Q: The target is a thioredoxin-like fold domain-containing protein from unclassified Planctomycetota, with this sequence: MTVAIFGKEDCQICKAARKKIAFFLGKWGLSGKVATKFYDMSTVDGMAEGAFHDVLEIPTTIIFAGEKSLARWEGKLPPSSELGAHLQNSLK

The starting binder is a nanobody, numbered sequentially along its chain: QVQLQESGGGLVQAGGSLRLSCAASGTSISDYNMGWYRQAPGKERELVAGINTGGIAVYADSVKSRFTISRDNAKNTVYLQMNSLKPEDTAVYYCAARYRGRLGWEYWGQGTQVTVSS

This is the structural model for those sequences.
């Protein structure tokens, strides 16, 4: 299970998204079970990843279970209720 | 199984041009994101250019404006046009493929040597 965050280091909303996801993973006891990955779109690798997932806005958050995409939020912070529903349902 | 075969490498003088080809077999590449990586001796493999299923391309800063990645889904082939070559471009060049929506590269070619002499 991976929560992927696409953004830039100097993007304040992207920083807020990373903090929010880290906070709720901790609150739900999932920090050791759910990985997070930040893709810095100011780098060629991050730009490529963004292009490969059709990222047009930042921040964009995608939840992966292995190779499968479960949920996606573009240009906004994931609502905590939706984030929790996807992460809890996927662990069932 | 998907297989990738690079061709078009060789020895070229600085300022010259080469076109690399990556022919795919075992599946259509139309659903695959494609990339070119290179690895010089003693260095880590690095992304040179990538192209998504819709034809959107990205480039490393070191090759931007000199290299062009393109895809021909009808020929099941990806190209890397390399212009204004420099000795620093000397490396083994690898083609890579990943199914759309995946996080990692699934298939790699064996590589083709590009050597740029001063």

A: All structures and effects on binding here are computed predictions, not measurements.

Q: For the first trial, true or false: mutating Tyr59 to Trp and Gly101 to Met makes the nanobody a weaker binder.

A: True, it is predicted to become weaker, so the starting design remains the running best. In CDR2, either ring at position 59 only grazes the target's Val44 and Met47. In CDR3, Gly101 skims the target's Phe52, His53, Phe64 and Glu67, whereas methionine rests against His53. These contacts don't explain the loss, and neither mutation can be singled out.

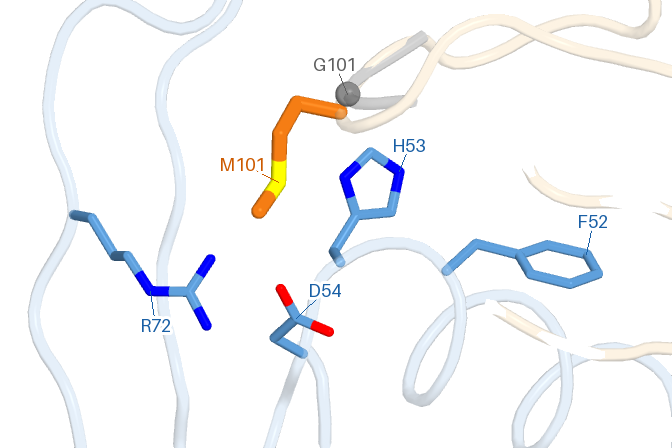
Gly101 to Met, with the old residue in gray, the new side chain in orange, and the target's Phe52, His53, Asp54 and Arg72 in blue. Here and below, any dashes link polar atoms that lie close in one sampled model; some don't hold up in repeat predictions, and the text doesn't count them.

Q: I need a binder at least as good as the running best. Does Trp105 to Tyr clear that bar?

A: Yes, it is predicted to surpass it, and Tyr105 is carried forward. Both rings at this CDR3 position lie against the target's Phe52. The binder's Asn33 gains a hydrogen bond to the Phe52 backbone, while its Arg98 loses one to the target's His53. The smaller ring may let the loops settle better around Phe52.

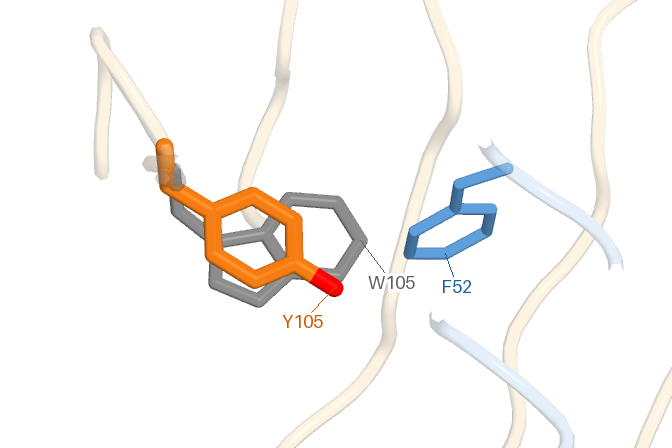
Trp105 to Tyr, beside the target's Phe52.

Q: Is Gly101 to Tyr likely to hurt the interaction with the target?

A: Yes, it is predicted to hurt badly, so glycine stays. Like glycine, tyrosine makes only glancing contacts, here with the target's His53, Phe64, Gly66 and Glu67. The binder's Arg102 even gains a salt bridge to Glu67, so the contacts leave the loss unexplained. Possibly the loop accommodates a bulky ring poorly.

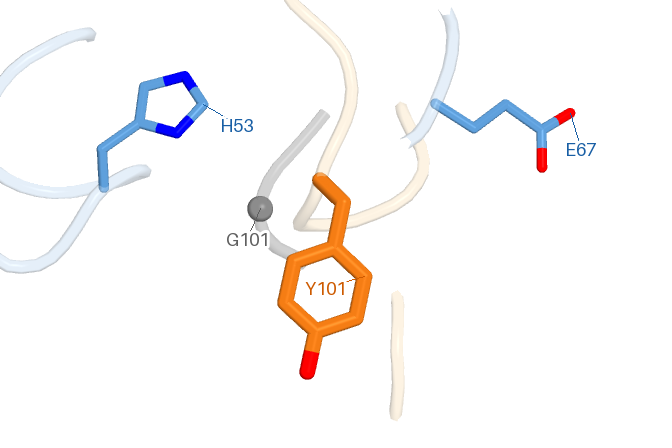
Gly101 to Tyr, with the target's His53 and Glu67.

Q: Would you expect Asn33 to Arg to loosen the binder's hold?

A: Yes, the modelled hold loosens greatly, and the mutation is dropped. Asn33, in CDR1, sits against the target's Phe52 and hydrogen-bonds to its backbone. The arginine variant cannot be placed reliably on the target, so its contacts are unknown. A long, charged side chain may not fit where the short amide does.

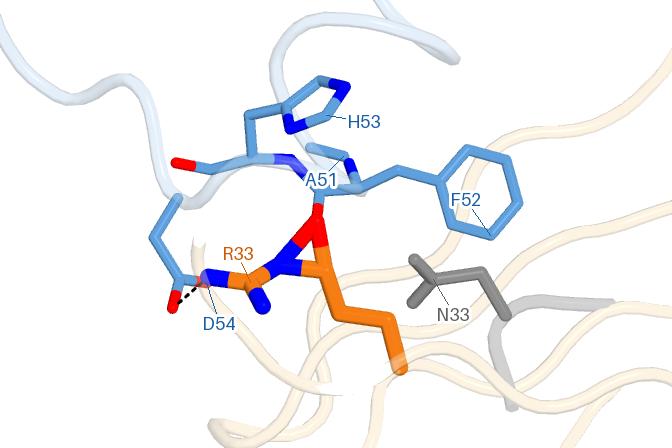
Asn33 to Arg, with the target's Ala51, Phe52, His53 and Asp54.

Q: Does Gly104 to Thr weaken binding?

A: No, it strengthens predicted binding and joins the running best. Glycine at this CDR3 position hardly reaches the target's Glu67, whereas threonine hydrogen-bonds to it through both backbone and side chain. A hydroxyl is a good partner for a carboxylate, which plausibly explains the gain. The binder's Asn52 also settles against the target's Ala51.

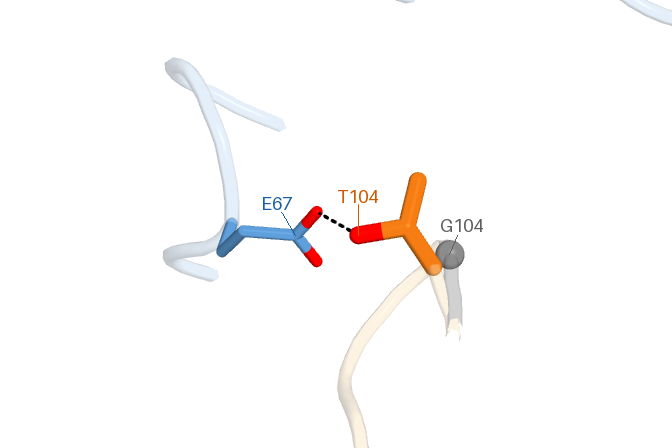
Gly104 to Thr, beside the target's Glu67.

Q: Would Asn33 to Gly help or hurt the interaction?

A: Hurt, and severely in the prediction, so Asn33 stays. Glycine loses the hydrogen bond to the target's Phe52 backbone and most of the packing there. The binder's Thr104 also loses its backbone bond to the target's Glu67, although Arg98 regains its bond to the target's His53. Removing the side chain probably leaves Phe52 poorly covered.

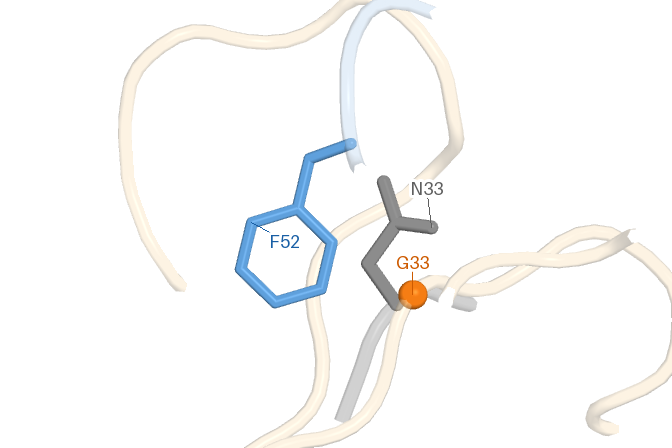
Asn33 to Gly, beside the target's Phe52.

Q: True or false: Tyr105 to Leu makes this a weaker binder.

A: False; predicted binding barely shifts, and the running best keeps tyrosine. Leucine leaves the target's Phe52 to lean on Glu67 and make a backbone hydrogen bond to it. The binder's Leu103 picks up the target's Thr2, while Arg98 comes away from Phe52. The gains and losses appear to cancel.

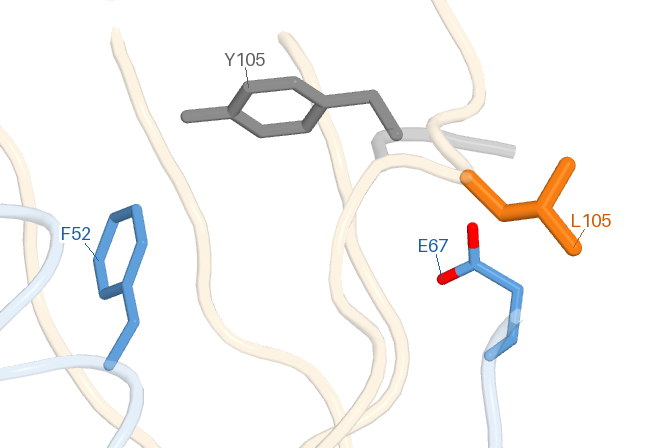
Tyr105 to Leu, with the target's Phe52 and Glu67.

Q: Is the Thr104 to Asn variant at least as good as the running best?

A: Yes, it is predicted to match it, though threonine is retained. Asparagine preserves the backbone and side-chain hydrogen bonds to the target's Glu67 and adds some packing against it. That suggests an amide can stand in for a hydroxyl as the donor here.

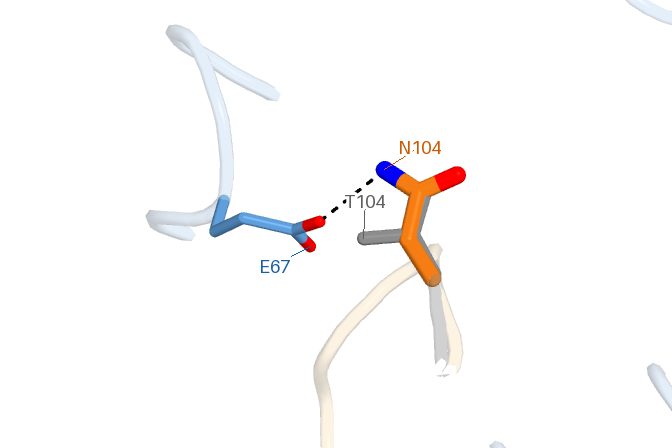
Thr104 to Asn, beside the target's Glu67.

Q: Is Thr104 to Val likely to hurt the interaction?

A: Yes, it is expected to hurt, so Thr104 stays. Valine loses the hydrogen bonds to the target's Glu67 and merely brushes it, while the binder's Arg98 regains its bond to the target's His53. Valine is nearly threonine's shape with a methyl replacing the hydroxyl, so the comparison points to hydrogen bonding as this position's contribution.

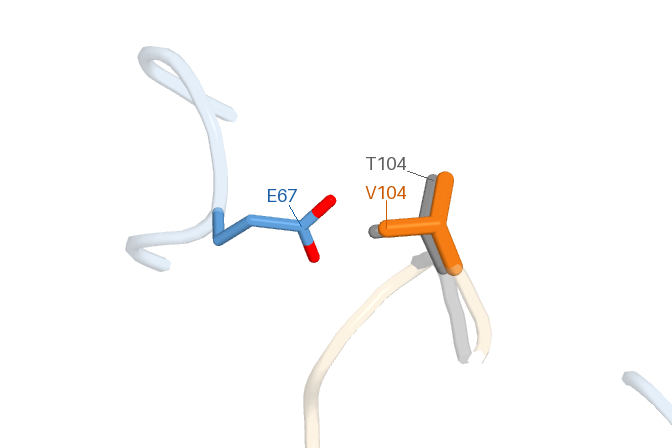
Thr104 to Val, beside the target's Glu67.

Q: Would you expect Val58 to Gly to loosen the hold?

A: Yes, the computed hold loosens sharply, and valine is kept. Val58, in CDR2, nestles against Met47 and Ala48 on a target helix. The glycine variant has no dependable bound arrangement to inspect, but losing hydrophobic cover for that patch is a likely cause.

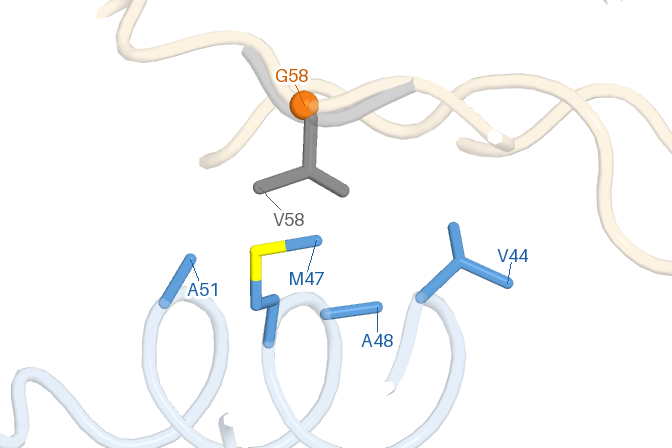
Val58 to Gly, overlaid on the earlier design's pose, with the target's Val44, Met47, Ala48 and Ala51.

Q: Does Asn33 to His weaken binding?

A: Yes, predicted binding falls steeply, so asparagine stays. Histidine still lies against the target's Phe52 and hydrogen-bonds to its backbone; only the packing of the binder's Asn52 on the target's Ala51 disappears. That hardly explains so large a drop. Together with arginine and glycine, it suggests this site needs asparagine's particular size and shape.

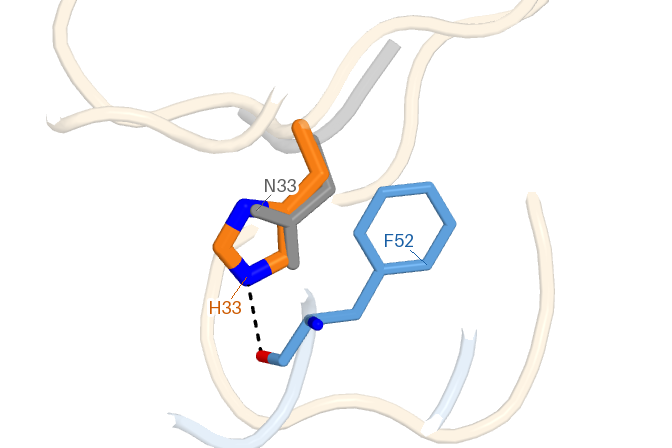
Asn33 to His, beside the target's Phe52.

Q: Would Leu103 to Val help or hurt?

A: Neither, really, according to the prediction, and leucine remains. Both residues at this CDR3 position press on the target's Phe64 and make a backbone hydrogen bond to Glu67. The target's His53 gains a hydrogen bond from the binder's Arg98 and loses one from the Arg102 backbone. A smaller hydrophobic side chain seems sufficient.

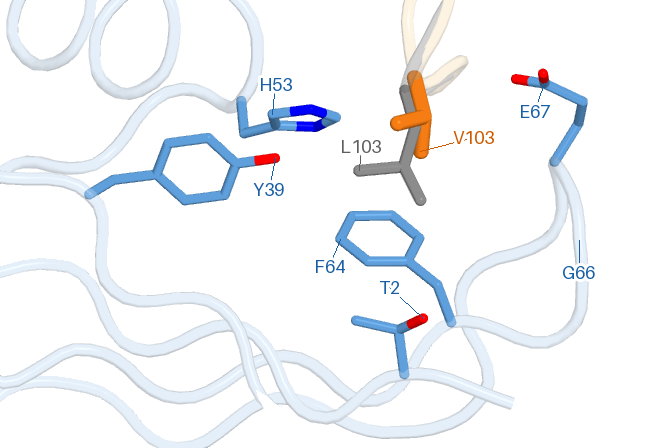
Leu103 to Val, with the target's Thr2, Tyr39, His53, Phe64, Gly66 and Glu67.

Q: True or false: Gly50 to Met together with Arg98 to Lys makes a weaker binder.

A: True, it is predicted to be far weaker, and the pair is discarded. Gly50, in CDR2, lightly touches the target's Phe52. Arg98, in CDR3, lies against that ring and forms a salt bridge with the target's Glu49. The variant's placement is too uncertain to read contacts from. Methionine might crowd the interface, but this trial cannot separate the mutations.

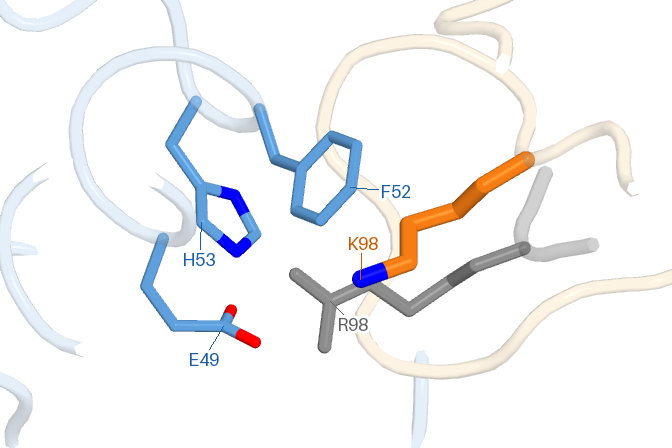
Arg98 to Lys, with the target's Glu49, Phe52 and His53.

Q: With the running best as the bar, does Gly50 to Tyr clear it?

A: No, it falls far short in the prediction, so Gly50 stays. Glycine just reaches the target's Phe52, and with tyrosine no trustworthy complex emerges. There may be no room for a large side chain, so a residue can matter even when it makes little contact.

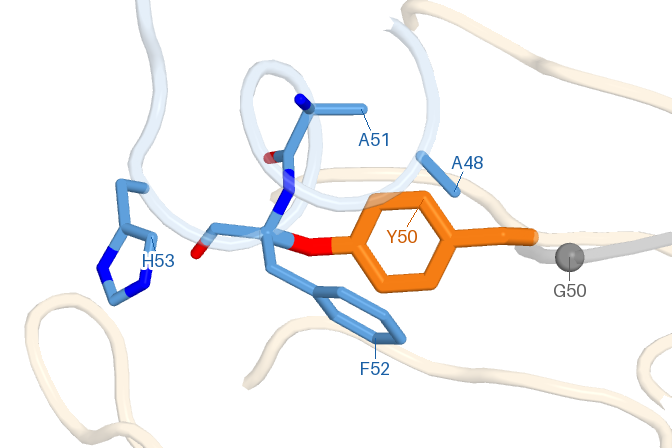
Gly50 to Tyr, with the target's Ala48, Ala51, Phe52 and His53.

Q: Is Thr104 to Gly, combined with Glu106 to Ser, likely to hurt?

A: Yes, the modelled interaction suffers, and neither is kept. Glycine gives up the hydrogen bonds to the target's Glu67, while position 106, also in CDR3, has no lasting contact with the target either way. The earlier trials at 104 make those lost bonds the likely cause, though an effect of Ser106 cannot be excluded.

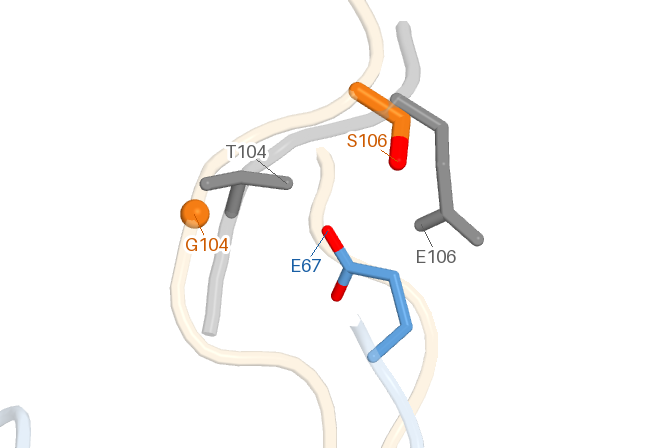
Thr104 to Gly and Glu106 to Ser, with the target's Glu67.

Q: Would you expect Gly101 to Lys to loosen the hold?

A: No, the predicted hold is about the same, and glycine is retained. Lysine skims the target's Phe52, His53, Phe64 and Glu67 as glycine does, and also Asp54, without forming a salt bridge. Glycine is therefore not essential here; perhaps a flexible, charged chain can turn toward solvent.

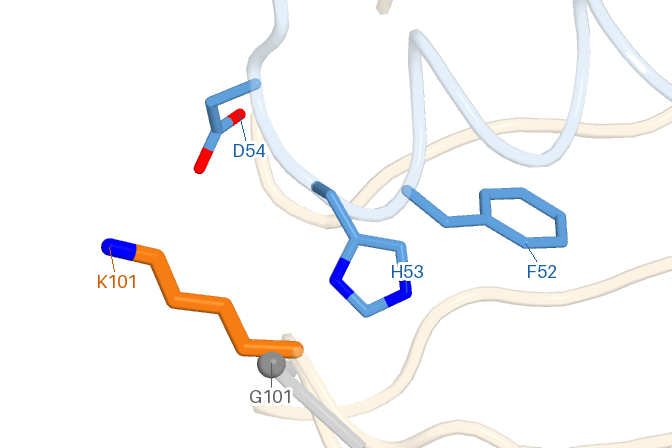
Gly101 to Lys, with the target's Phe52, His53 and Asp54.

Q: Does Met34 to Phe with Arg98 to Lys weaken binding?

A: No, it strengthens computed binding, and both mutations are carried forward. Lysine keeps arginine's salt bridge to the target's Glu49 and its packing against Phe52. Position 34, in CDR1, only grazes Phe52 before and after. The binder's framework Leu47 gains contact with the target's Asp45, while Asn33 loses its hydrogen bond to the Phe52 backbone. These shifts don't clearly explain the gain, and neither mutation can take the credit alone.

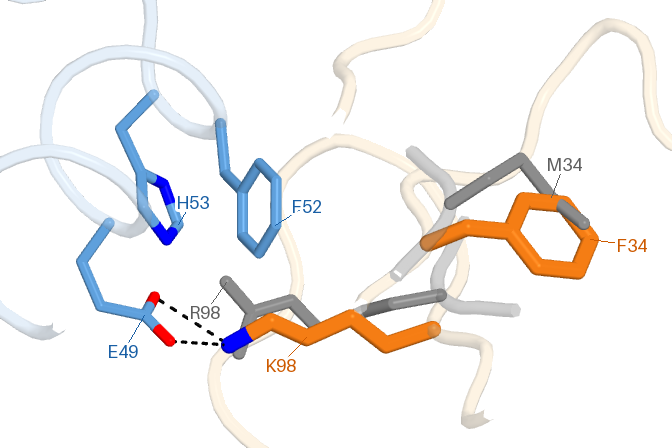
Arg98 to Lys and Met34 to Phe, with the target's Glu49, Phe52 and His53.

Q: Which design is best overall?

A: The one combining Met34 to Phe, Arg98 to Lys, Gly104 to Thr and Trp105 to Tyr. It is predicted to bind far better than the start, with a confidently modelled interface. Its sequence is: QVQLQESGGGLVQAGGSLRLSCAASGTSISDYNFGWYRQAPGKERELVAGINTGGIAVYADSVKSRFTISRDNAKNTVYLQMNSLKPEDTAVYYCAAKYRGRLTYEYWGQGTQVTVSS

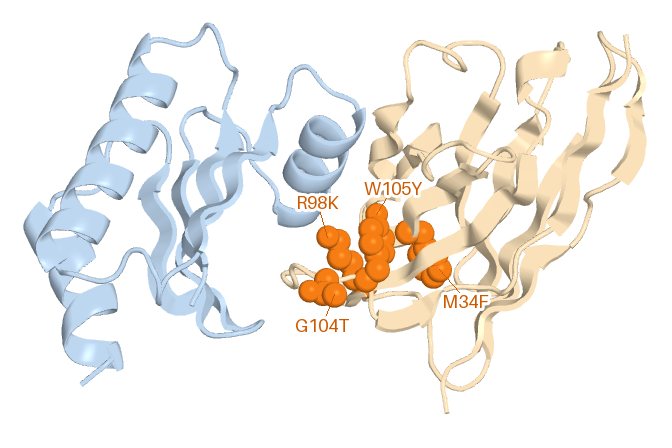
The whole final complex, with the target in pale blue, the binder in pale orange, and side chains that differ from the start as orange spheres.

Q: What does this target want from a binder?

A: The predictions favor surrounding the target's Phe52 with the binder's Asn33, Asn52, Lys98 and Tyr105. At 33, asparagine far outdoes arginine, glycine and histidine, apparently through fit more than its hydrogen bond. At 105, tyrosine beats tryptophan, and leucine does about as well as tyrosine through different contacts. A positive side chain at 98 pairs with the target's Glu49.

They also favor hydrophobic cover for the target's helical surface, with the binder's Val58 against Met47 and Ala48, and its Leu47 and Ala60, neither varied here, against Val44. In CDR3, leucine or valine at 103 suits the target's Phe64, and a small hydrogen-bond donor at 104, threonine or asparagine, suits its Glu67.

The predictions argue against replacing the binder's Asn33, removing the side chain at 58, putting bulk at 50, placing tyrosine at 101, or leaving 104 without a polar side chain.